# Editing a nanobody against a Triparma laevis leucine-rich repeat protein

Target, a leucine-rich repeat domain-containing protein from Triparma laevis: MAYKIVVVDIPEGVESIGKAAFMNCVSLTTVSFPKTLTSIGARSFYQCSSLDNVDLLHTNLKQLGHQAFHFCWNLKSMTIPDSLQTLEPGVFDECPKLVPSKVGFYDSNAVVAHL

Starting nanobody (VHH), numbered sequentially along the chain: QVQLQESGGGLVMTGGSLRLSCAVSGRTYSNYTVAWFRQAPGKEREFVSGMVWDDGITYSADSVKDRFTISRDKTKNTVYLQMNSLKPEDTAVYYCAALLYYDEDFVYDPRFYDYWGQGTQVTVSS

The predicted pose of the binder on its target:
Amino acid sequence: MAYKIVVVDIPEGVESIGKAAFMNCVSLTTVSFPKTLTSIGARSFYQCSSLDNVDLLHTNLKQLGHQAFHFCWNLKSMTIPDSLQTLEPGVFDECPKLVPSKVGFYDSNAVVAHL
Amino acid sequence: QVQLQESGGGLVMTGGSLRLSCAVSGRTYSNYTVAWFRQAPGKEREFVSGMVWDDGITYSADSVKDRFTISRDKTKNTVYLQMNSLKPEDTAVYYCAALLYYDEDFVYDPRFYDYWGQGTQVTVSS
């Protein structure tokens, strides 16, 4: 029986994750993001239905594309750094387990506009 | 949270016409596209025609652009596909689908559409 990718460690030095890069990675549970990351493309984690926690707090993220985590059915928490001022529409659409109190920079007005 | 419901399919003779309807309900998005796809037996699902809801800008496959017209009625939240000069090769299940955020890399590819209707059968007989 073939196994599927469950964990991804994105190397230091990577600055961007491309559009749809991990789309439909349904077995993916854990992603480690580099400090150098500045952008996450549209739909990059679309339908990553096993992904449960995302920590972006240590990154320099400035752009988070539309629907980046759309249909992440198991996503329970996310931390987002102060460098991200706005969210594009639909980033967390169809994330039924994600509650506003689990998004890590609530004091920034940018995040609450889409939750 | 978008629901799509097709209607208007049926049996028609070669050269005939049908109008398909796609009723759209649920959450409203800016700049979303409603498109028709079709799937004939043994073939892949293929793009037919689509429309950006707010602007009314339309897209059609070359094989149908002279015969099929997509339109909308905003008061009924419904998209229509008027199919004229029908041929046996137009026989397929027709699906409407929604792409919530336009992207030129996604608009023609059924894999990127967020919500789908159940489909309606169109059969064109000789």

Every structure and binding outcome here comes from prediction, and none from measurement.

Step 1. L99F changes a CDR3 leucine that only grazes target Arg43. The edit is predicted to be harmful, and the starting sequence remains the working design. The variant cannot be placed on the target with confidence, so there are no new contacts to read. A rigid ring may fit this position poorly.

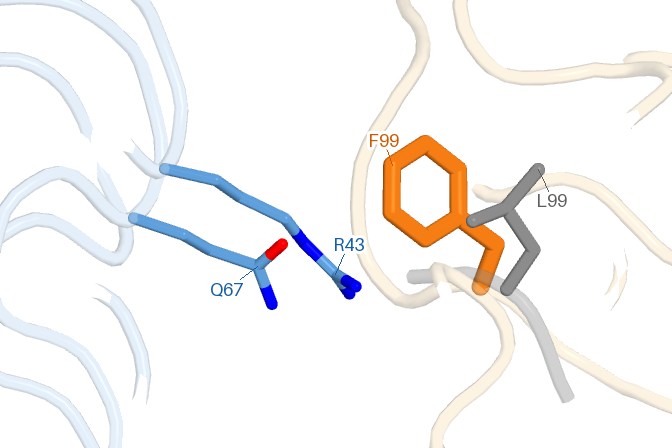
L99F beside target Arg43 and Gln67, with the old side chain in gray, the new one in orange and target residues in blue. Each close-up shows one of several predicted models, with close polar atoms joined by dashes; the text counts only contacts that most of the models share.

Step 2. Y29E replaces a CDR1 tyrosine in light contact with target Asp93. The calculation disfavors the edit, and Tyr29 stays. No reliable bound arrangement emerges. A plausible reason is that glutamate brings a negative charge close to Asp93 while also giving up the ring.

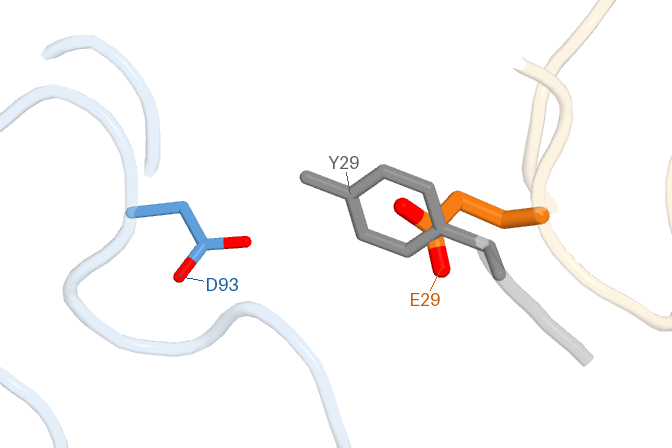
Y29E beside target Asp93.

Step 3. F112Q alters a CDR3 phenylalanine that lies against target Met23 and Arg43 and makes a backbone hydrogen bond with Arg43. Predicted affinity decreases, and the edit is dropped. The modelled complex becomes uncertain. Glutamine could still make the backbone bond, so the loss probably comes from the missing aromatic surface.

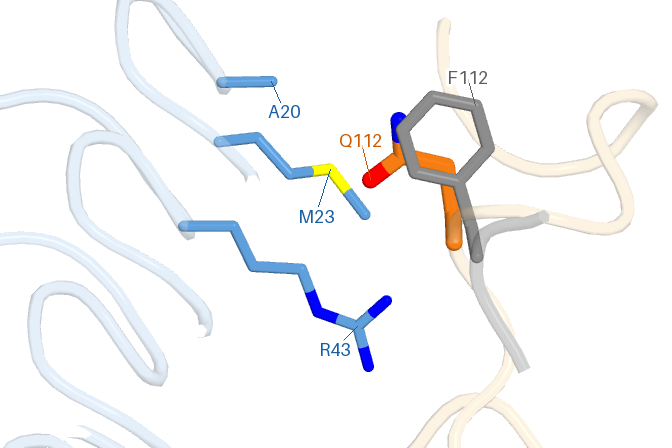
F112Q with target Ala20, Met23 and Arg43.

Step 4. L99R puts arginine in place of the leucine that brushes target Arg43. The edit is predicted to be neutral and is not carried forward. Arg99 sits near the like charge of Arg43. Elsewhere, binder Tyr29 gains contact with target Pro89 and binder Phe112 with target Ala20, while binder Phe106 loses its packing against Arg43. These shifts may offset one another, and a flexible side chain may be easier to accommodate here than phenylalanine.

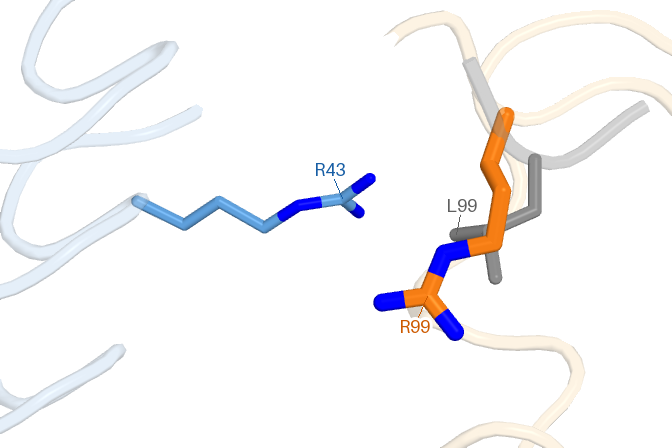
L99R beside target Arg43.

Step 5. L99I/Y101R changes the same leucine along with CDR3 Tyr101, which rests on target His66, Gln67, Pro89 and Gly90 and hydrogen-bonds to the Gly90 backbone. The pair is predicted to impair binding and is discarded. No dependable pose results. Losing the well-seated ring is a likely cause, although the branched isoleucine may contribute.

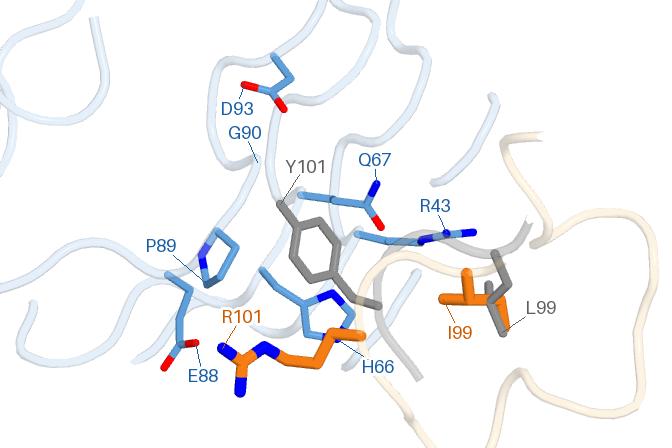
L99I/Y101R with target residues including Arg43, His66, Gln67, Pro89 and Gly90.

Step 6. R111M/Y113W edits two CDR3 residues at the rim, where Arg111 skims target Met23 and Tyr113 skims target Tyr46. The pair is predicted to be beneficial and enters the working design. Met111 and Trp113 touch the same partners just as lightly. Binder Tyr29 now leans on target Pro89, binder Tyr115 settles against target His70 and Glu94, and binder Tyr101 loses its packing against target Gly90. The benefit may be indirect, through the shape of the loop, and cannot be assigned to either edit alone.

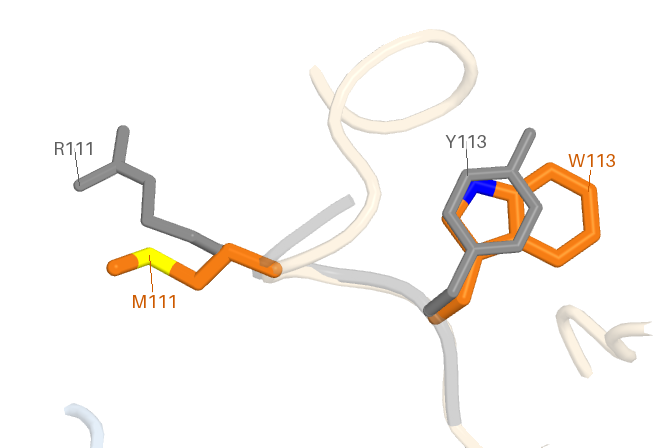
R111M/Y113W, with no target residue close enough to be drawn.

Step 7. F106V shrinks a CDR3 phenylalanine that lies against target Arg43. The edit is predicted to be harmless but brings no gain, so the working design keeps Phe106. Val106 makes only glancing contact with target Lys19 and Arg43, which suggests that the ring's packing contributes little here.

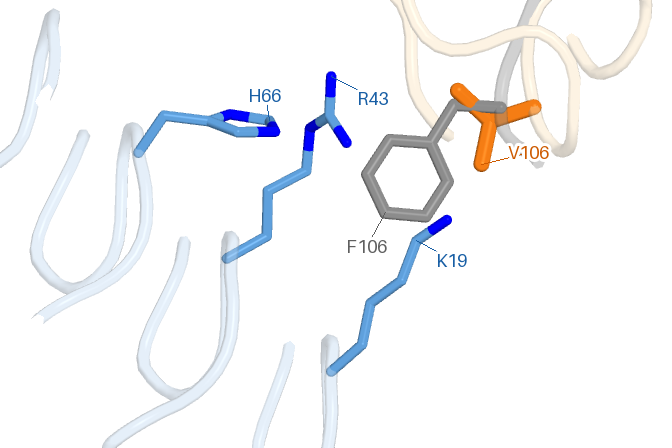
F106V with target Lys19, Arg43 and His66.

Step 8. Y115H replaces a CDR3 tyrosine that nestles against target His70, Phe71 and Glu94 and hydrogen-bonds to His70 and Glu94. Predicted affinity decreases sharply, and Tyr115 is retained. The calculation finds no convincing placement for the variant. Histidine is also aromatic and polar, but it is probably too short to reach the same hydrogen-bond partners while covering Phe71.

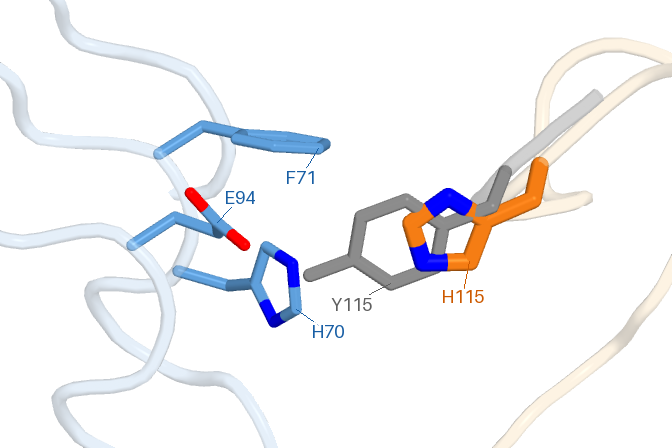
Y115H with target His70, Phe71 and Glu94.

Step 9. F112A/Y115W removes the ring that meets target Met23 and enlarges the one that meets target His70, Phe71 and Glu94. The pair is predicted to be strongly deleterious and is set aside. The binding mode is unresolved, and either edit could be responsible. Alanine offers little packing surface, while tryptophan adds bulk and lacks the tyrosine hydroxyl.

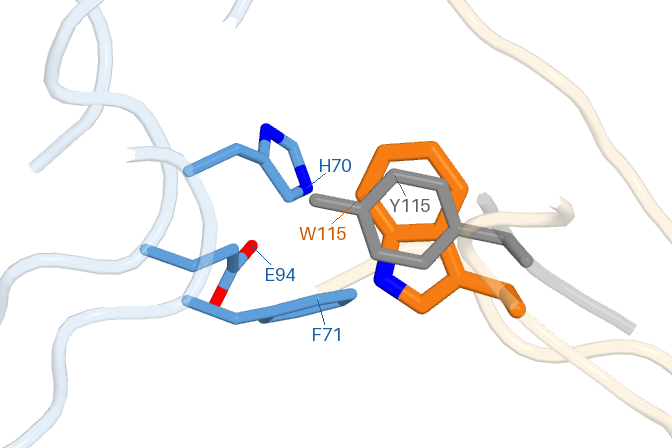
Y115W with target His70, Phe71 and Glu94.

Step 10. F112W/W113E changes two neighbors. Phe112 contacts target Met23 and has its backbone bond with target Arg43, while Trp113 just reaches target Tyr46. The calculation strongly disfavors the pair, and the working design is unchanged. Without a trustworthy complex, contacts cannot explain the result. The larger ring at 112, the acid at 113 or their combination could unsettle the loop.

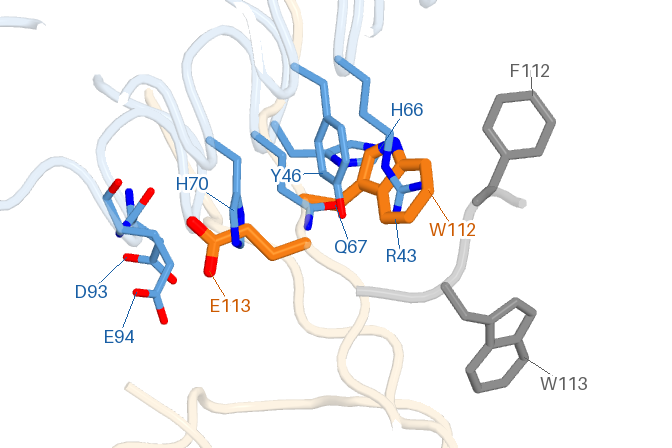
F112W/W113E laid onto the earlier design's pose, with target residues including Arg43, Tyr46, Gln67 and His70.

Step 11. Y101F takes the hydroxyl off a tyrosine that at this stage rests on target His66 and Pro89. The edit is predicted to improve binding and joins the working design. Phe101 keeps both contacts and adds target Gln67. This patch seems to reward the ring itself, which may sit more snugly without a polar tip that must shed water or find a partner.

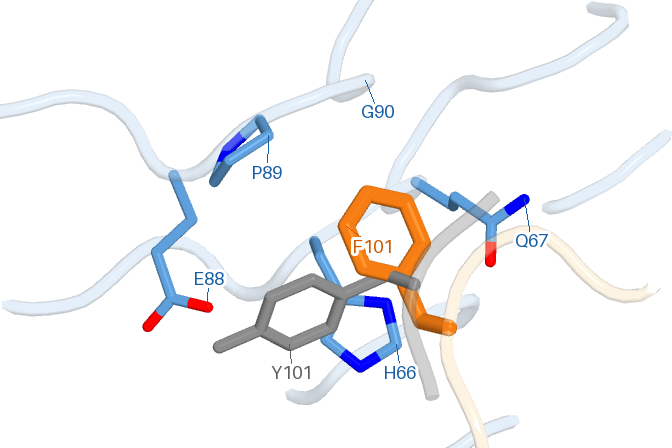
Y101F with target His66, Gln67, Glu88, Pro89 and Gly90.

Step 12. Y29N/F106Q turns two aromatic side chains into amides. Tyr29 lies on target Pro89 and hydrogen-bonds to target Asp93, and Phe106 lies along target Lys19 and Arg43. The pair is predicted to be very harmful and is not kept. No clear docking arrangement remains. Because valine is tolerated at 106, suspicion falls on the loss of Tyr29, though this step does not separate the two.

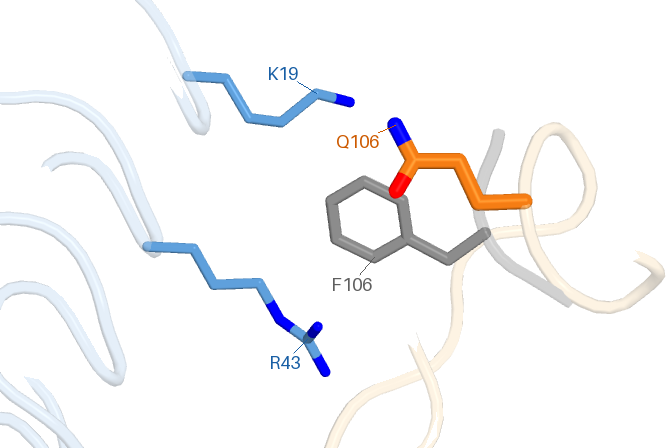
F106Q laid onto the earlier design's pose, with target Lys19 and Arg43.

Step 13. L100E/F101Y charges a CDR3 leucine loosely touching target Gln67, His70 and Asp93, and restores the hydroxyl to the ring on target His66, Gln67 and Pro89. Predicted affinity decreases greatly, and both edits are dropped. The variant's position on the target is uncertain. Undoing step 11 probably costs something, and Glu100 may add repulsion from Asp93.

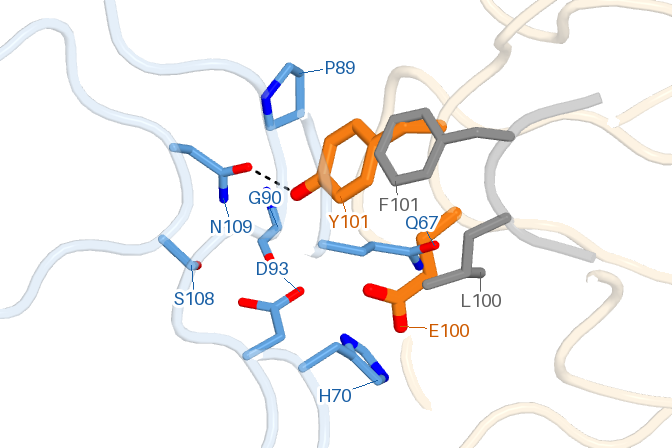
L100E/F101Y with target residues including Gln67, His70, Pro89, Gly90 and Asp93.

Step 14. I57R/F112W changes a CDR2 isoleucine with no consistent target contact, together with the phenylalanine that touches target Met23 and makes a backbone bond with target Arg43. The pair is predicted to be helpful and is carried forward. Arg57 likewise finds no lasting partner. Trp112 keeps the backbone bond and spreads across target Lys19, Ala20, Met23 and Arg43, while binder Asp105 loses its salt bridge to Lys19 and binder Phe106 its packing against Arg43. The broader ring is a plausible source of the gain, which would point to Glu113 as the problem in step 10, but a contribution from Arg57 cannot be excluded.

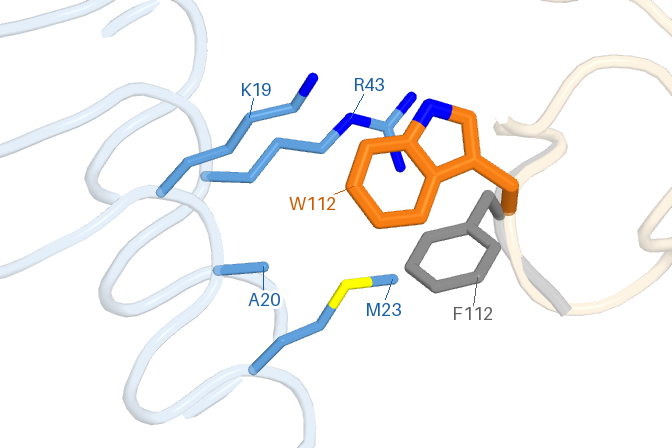
F112W with target Lys19, Ala20, Met23 and Arg43.

Step 15. Y29K/L99F replaces the tyrosine engaging target Pro89 and Asp93 and the leucine at the edge of target Arg43. The pair is predicted to impair binding severely, and the working design stands. No credible complex is found. L99F is already disfavored alone in step 1, and lysine, although opposite in charge to Asp93, may be a poor substitute for a ring against proline.

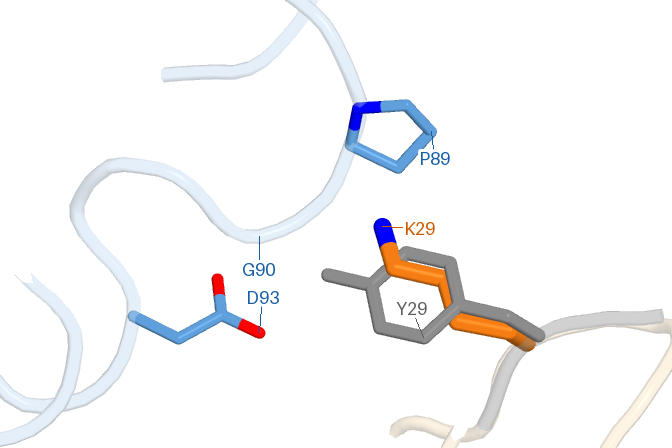
Y29K laid onto the earlier design's pose, with target Pro89, Gly90 and Asp93.

Step 16. F101V/Y115R removes two rings, one on target His66, Gln67 and Pro89 and the other on target His70, Phe71 and Glu94. The pair is heavily disfavored by the calculation and is discarded. The new contacts cannot be assigned. Valine probably falls short of its patch, and any attraction between Arg115 and Glu94 appears insufficient to cover the combined loss.

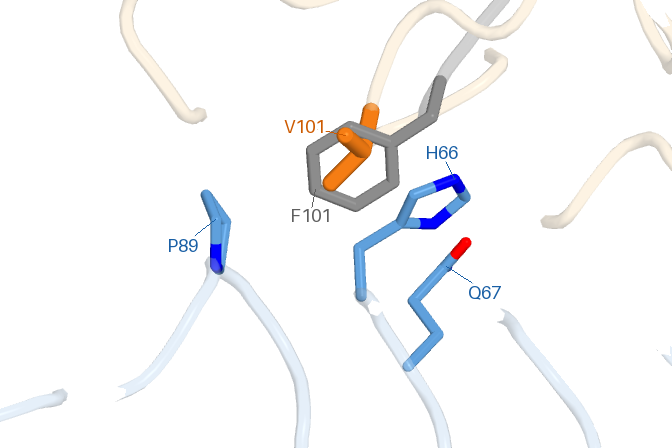
F101V with target His66, Gln67 and Pro89.

Step 17. W112Q replaces the tryptophan spanning target Lys19, Ala20, Met23 and Arg43. The edit is predicted to be highly deleterious, so Trp112 stays. Gln112 preserves the backbone hydrogen bond with Arg43 but none of the packing, and binder Phe106 regains its contact with Arg43. Together with step 3, this suggests that the site needs a broad ring against methionine and the aliphatic stems of lysine and arginine.

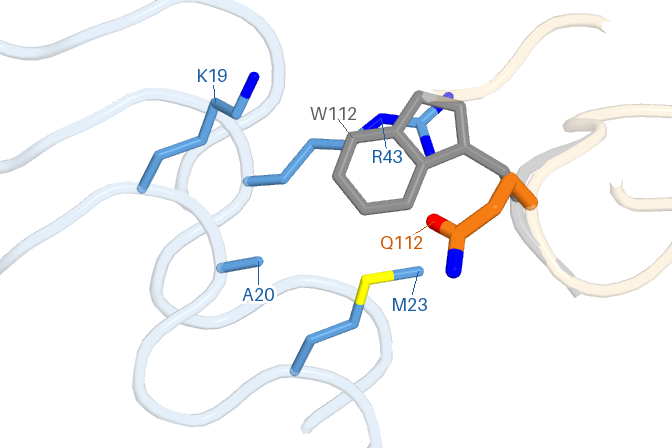
W112Q with target Lys19, Ala20, Met23 and Arg43.

Step 18. D114E lengthens a CDR3 aspartate that forms a salt bridge with target Arg43, hydrogen-bonds to target Tyr46 and Gln67, and sits against Tyr46. Predicted affinity decreases steeply, and Asp114 is retained. The variant has no well-defined bound pose. Since the charge is unchanged, the likely cause is geometry, with one extra methylene pushing the carboxylate out of register with its partners.

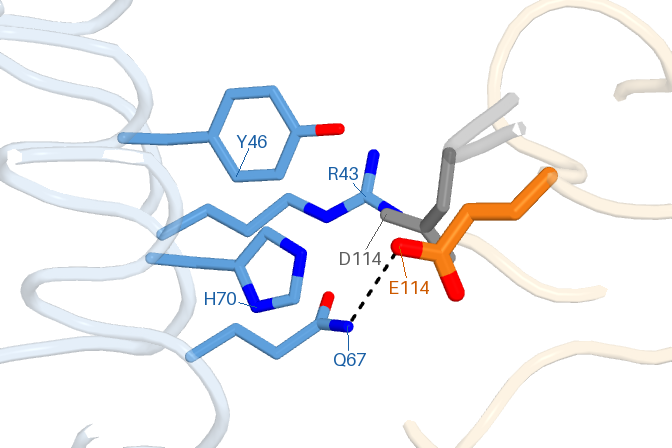
D114E with target Arg43, Tyr46, Gln67 and His70.

The best design overall is the working design from step 14, which carries I57R/Y101F/R111M/F112W/Y113W. It is predicted to bind far better than the start, and its interface is modelled with moderate confidence.

Final sequence: QVQLQESGGGLVMTGGSLRLSCAVSGRTYSNYTVAWFRQAPGKEREFVSGMVWDDGRTYSADSVKDRFTISRDKTKNTVYLQMNSLKPEDTAVYYCAALLFYDEDFVYDPMWWDYWGQGTQVTVSS

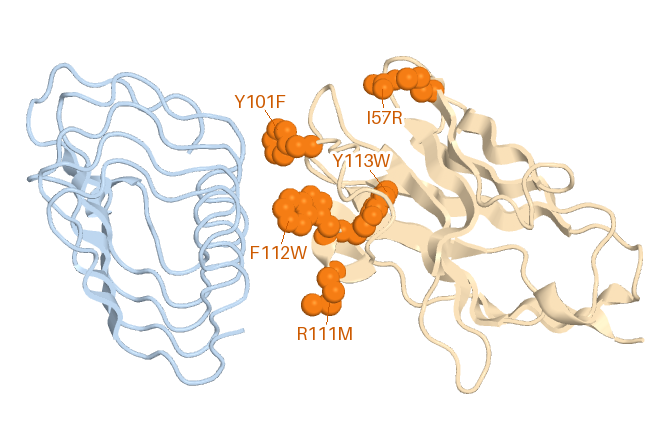
The whole final complex, with the target in pale blue, the binder in pale orange and the side chains that differ from the start as orange spheres.

Against this target, the predictions favor a CDR3 that combines aromatic packing with a precisely placed acid. Binder position 112 calls for a large ring over target Lys19, Ala20, Met23 and Arg43, with tryptophan giving the widest coverage. At 101, phenylalanine is preferred to tyrosine against target His66, Gln67 and Pro89. Position 114 favors the short reach of aspartate toward target Arg43, Tyr46 and Gln67, and 115 favors tyrosine, whose ring and hydroxyl suit target His70, Phe71 and Glu94. In CDR1, Tyr29 is favored beside target Pro89 and Asp93.

Binder Met111 and Trp113 are favored as a pair despite little direct contact. The model also retains salt bridges from binder Arg27 to target Asp93 and from binder Asp103 to target Lys19, plus a backbone hydrogen bond between binder Gln1 and target Glu94, though no edit tests these. There is some latitude in the binder at 106, which tolerates valine, and at 99, which tolerates arginine.

The predictions argue against glutamate at binder position 29 or 114, phenylalanine at 99, glutamine at 112 and histidine at 115. Acids at 100 or 113 and nonaromatic residues at 101 also look unfavorable, although that evidence comes only from paired edits.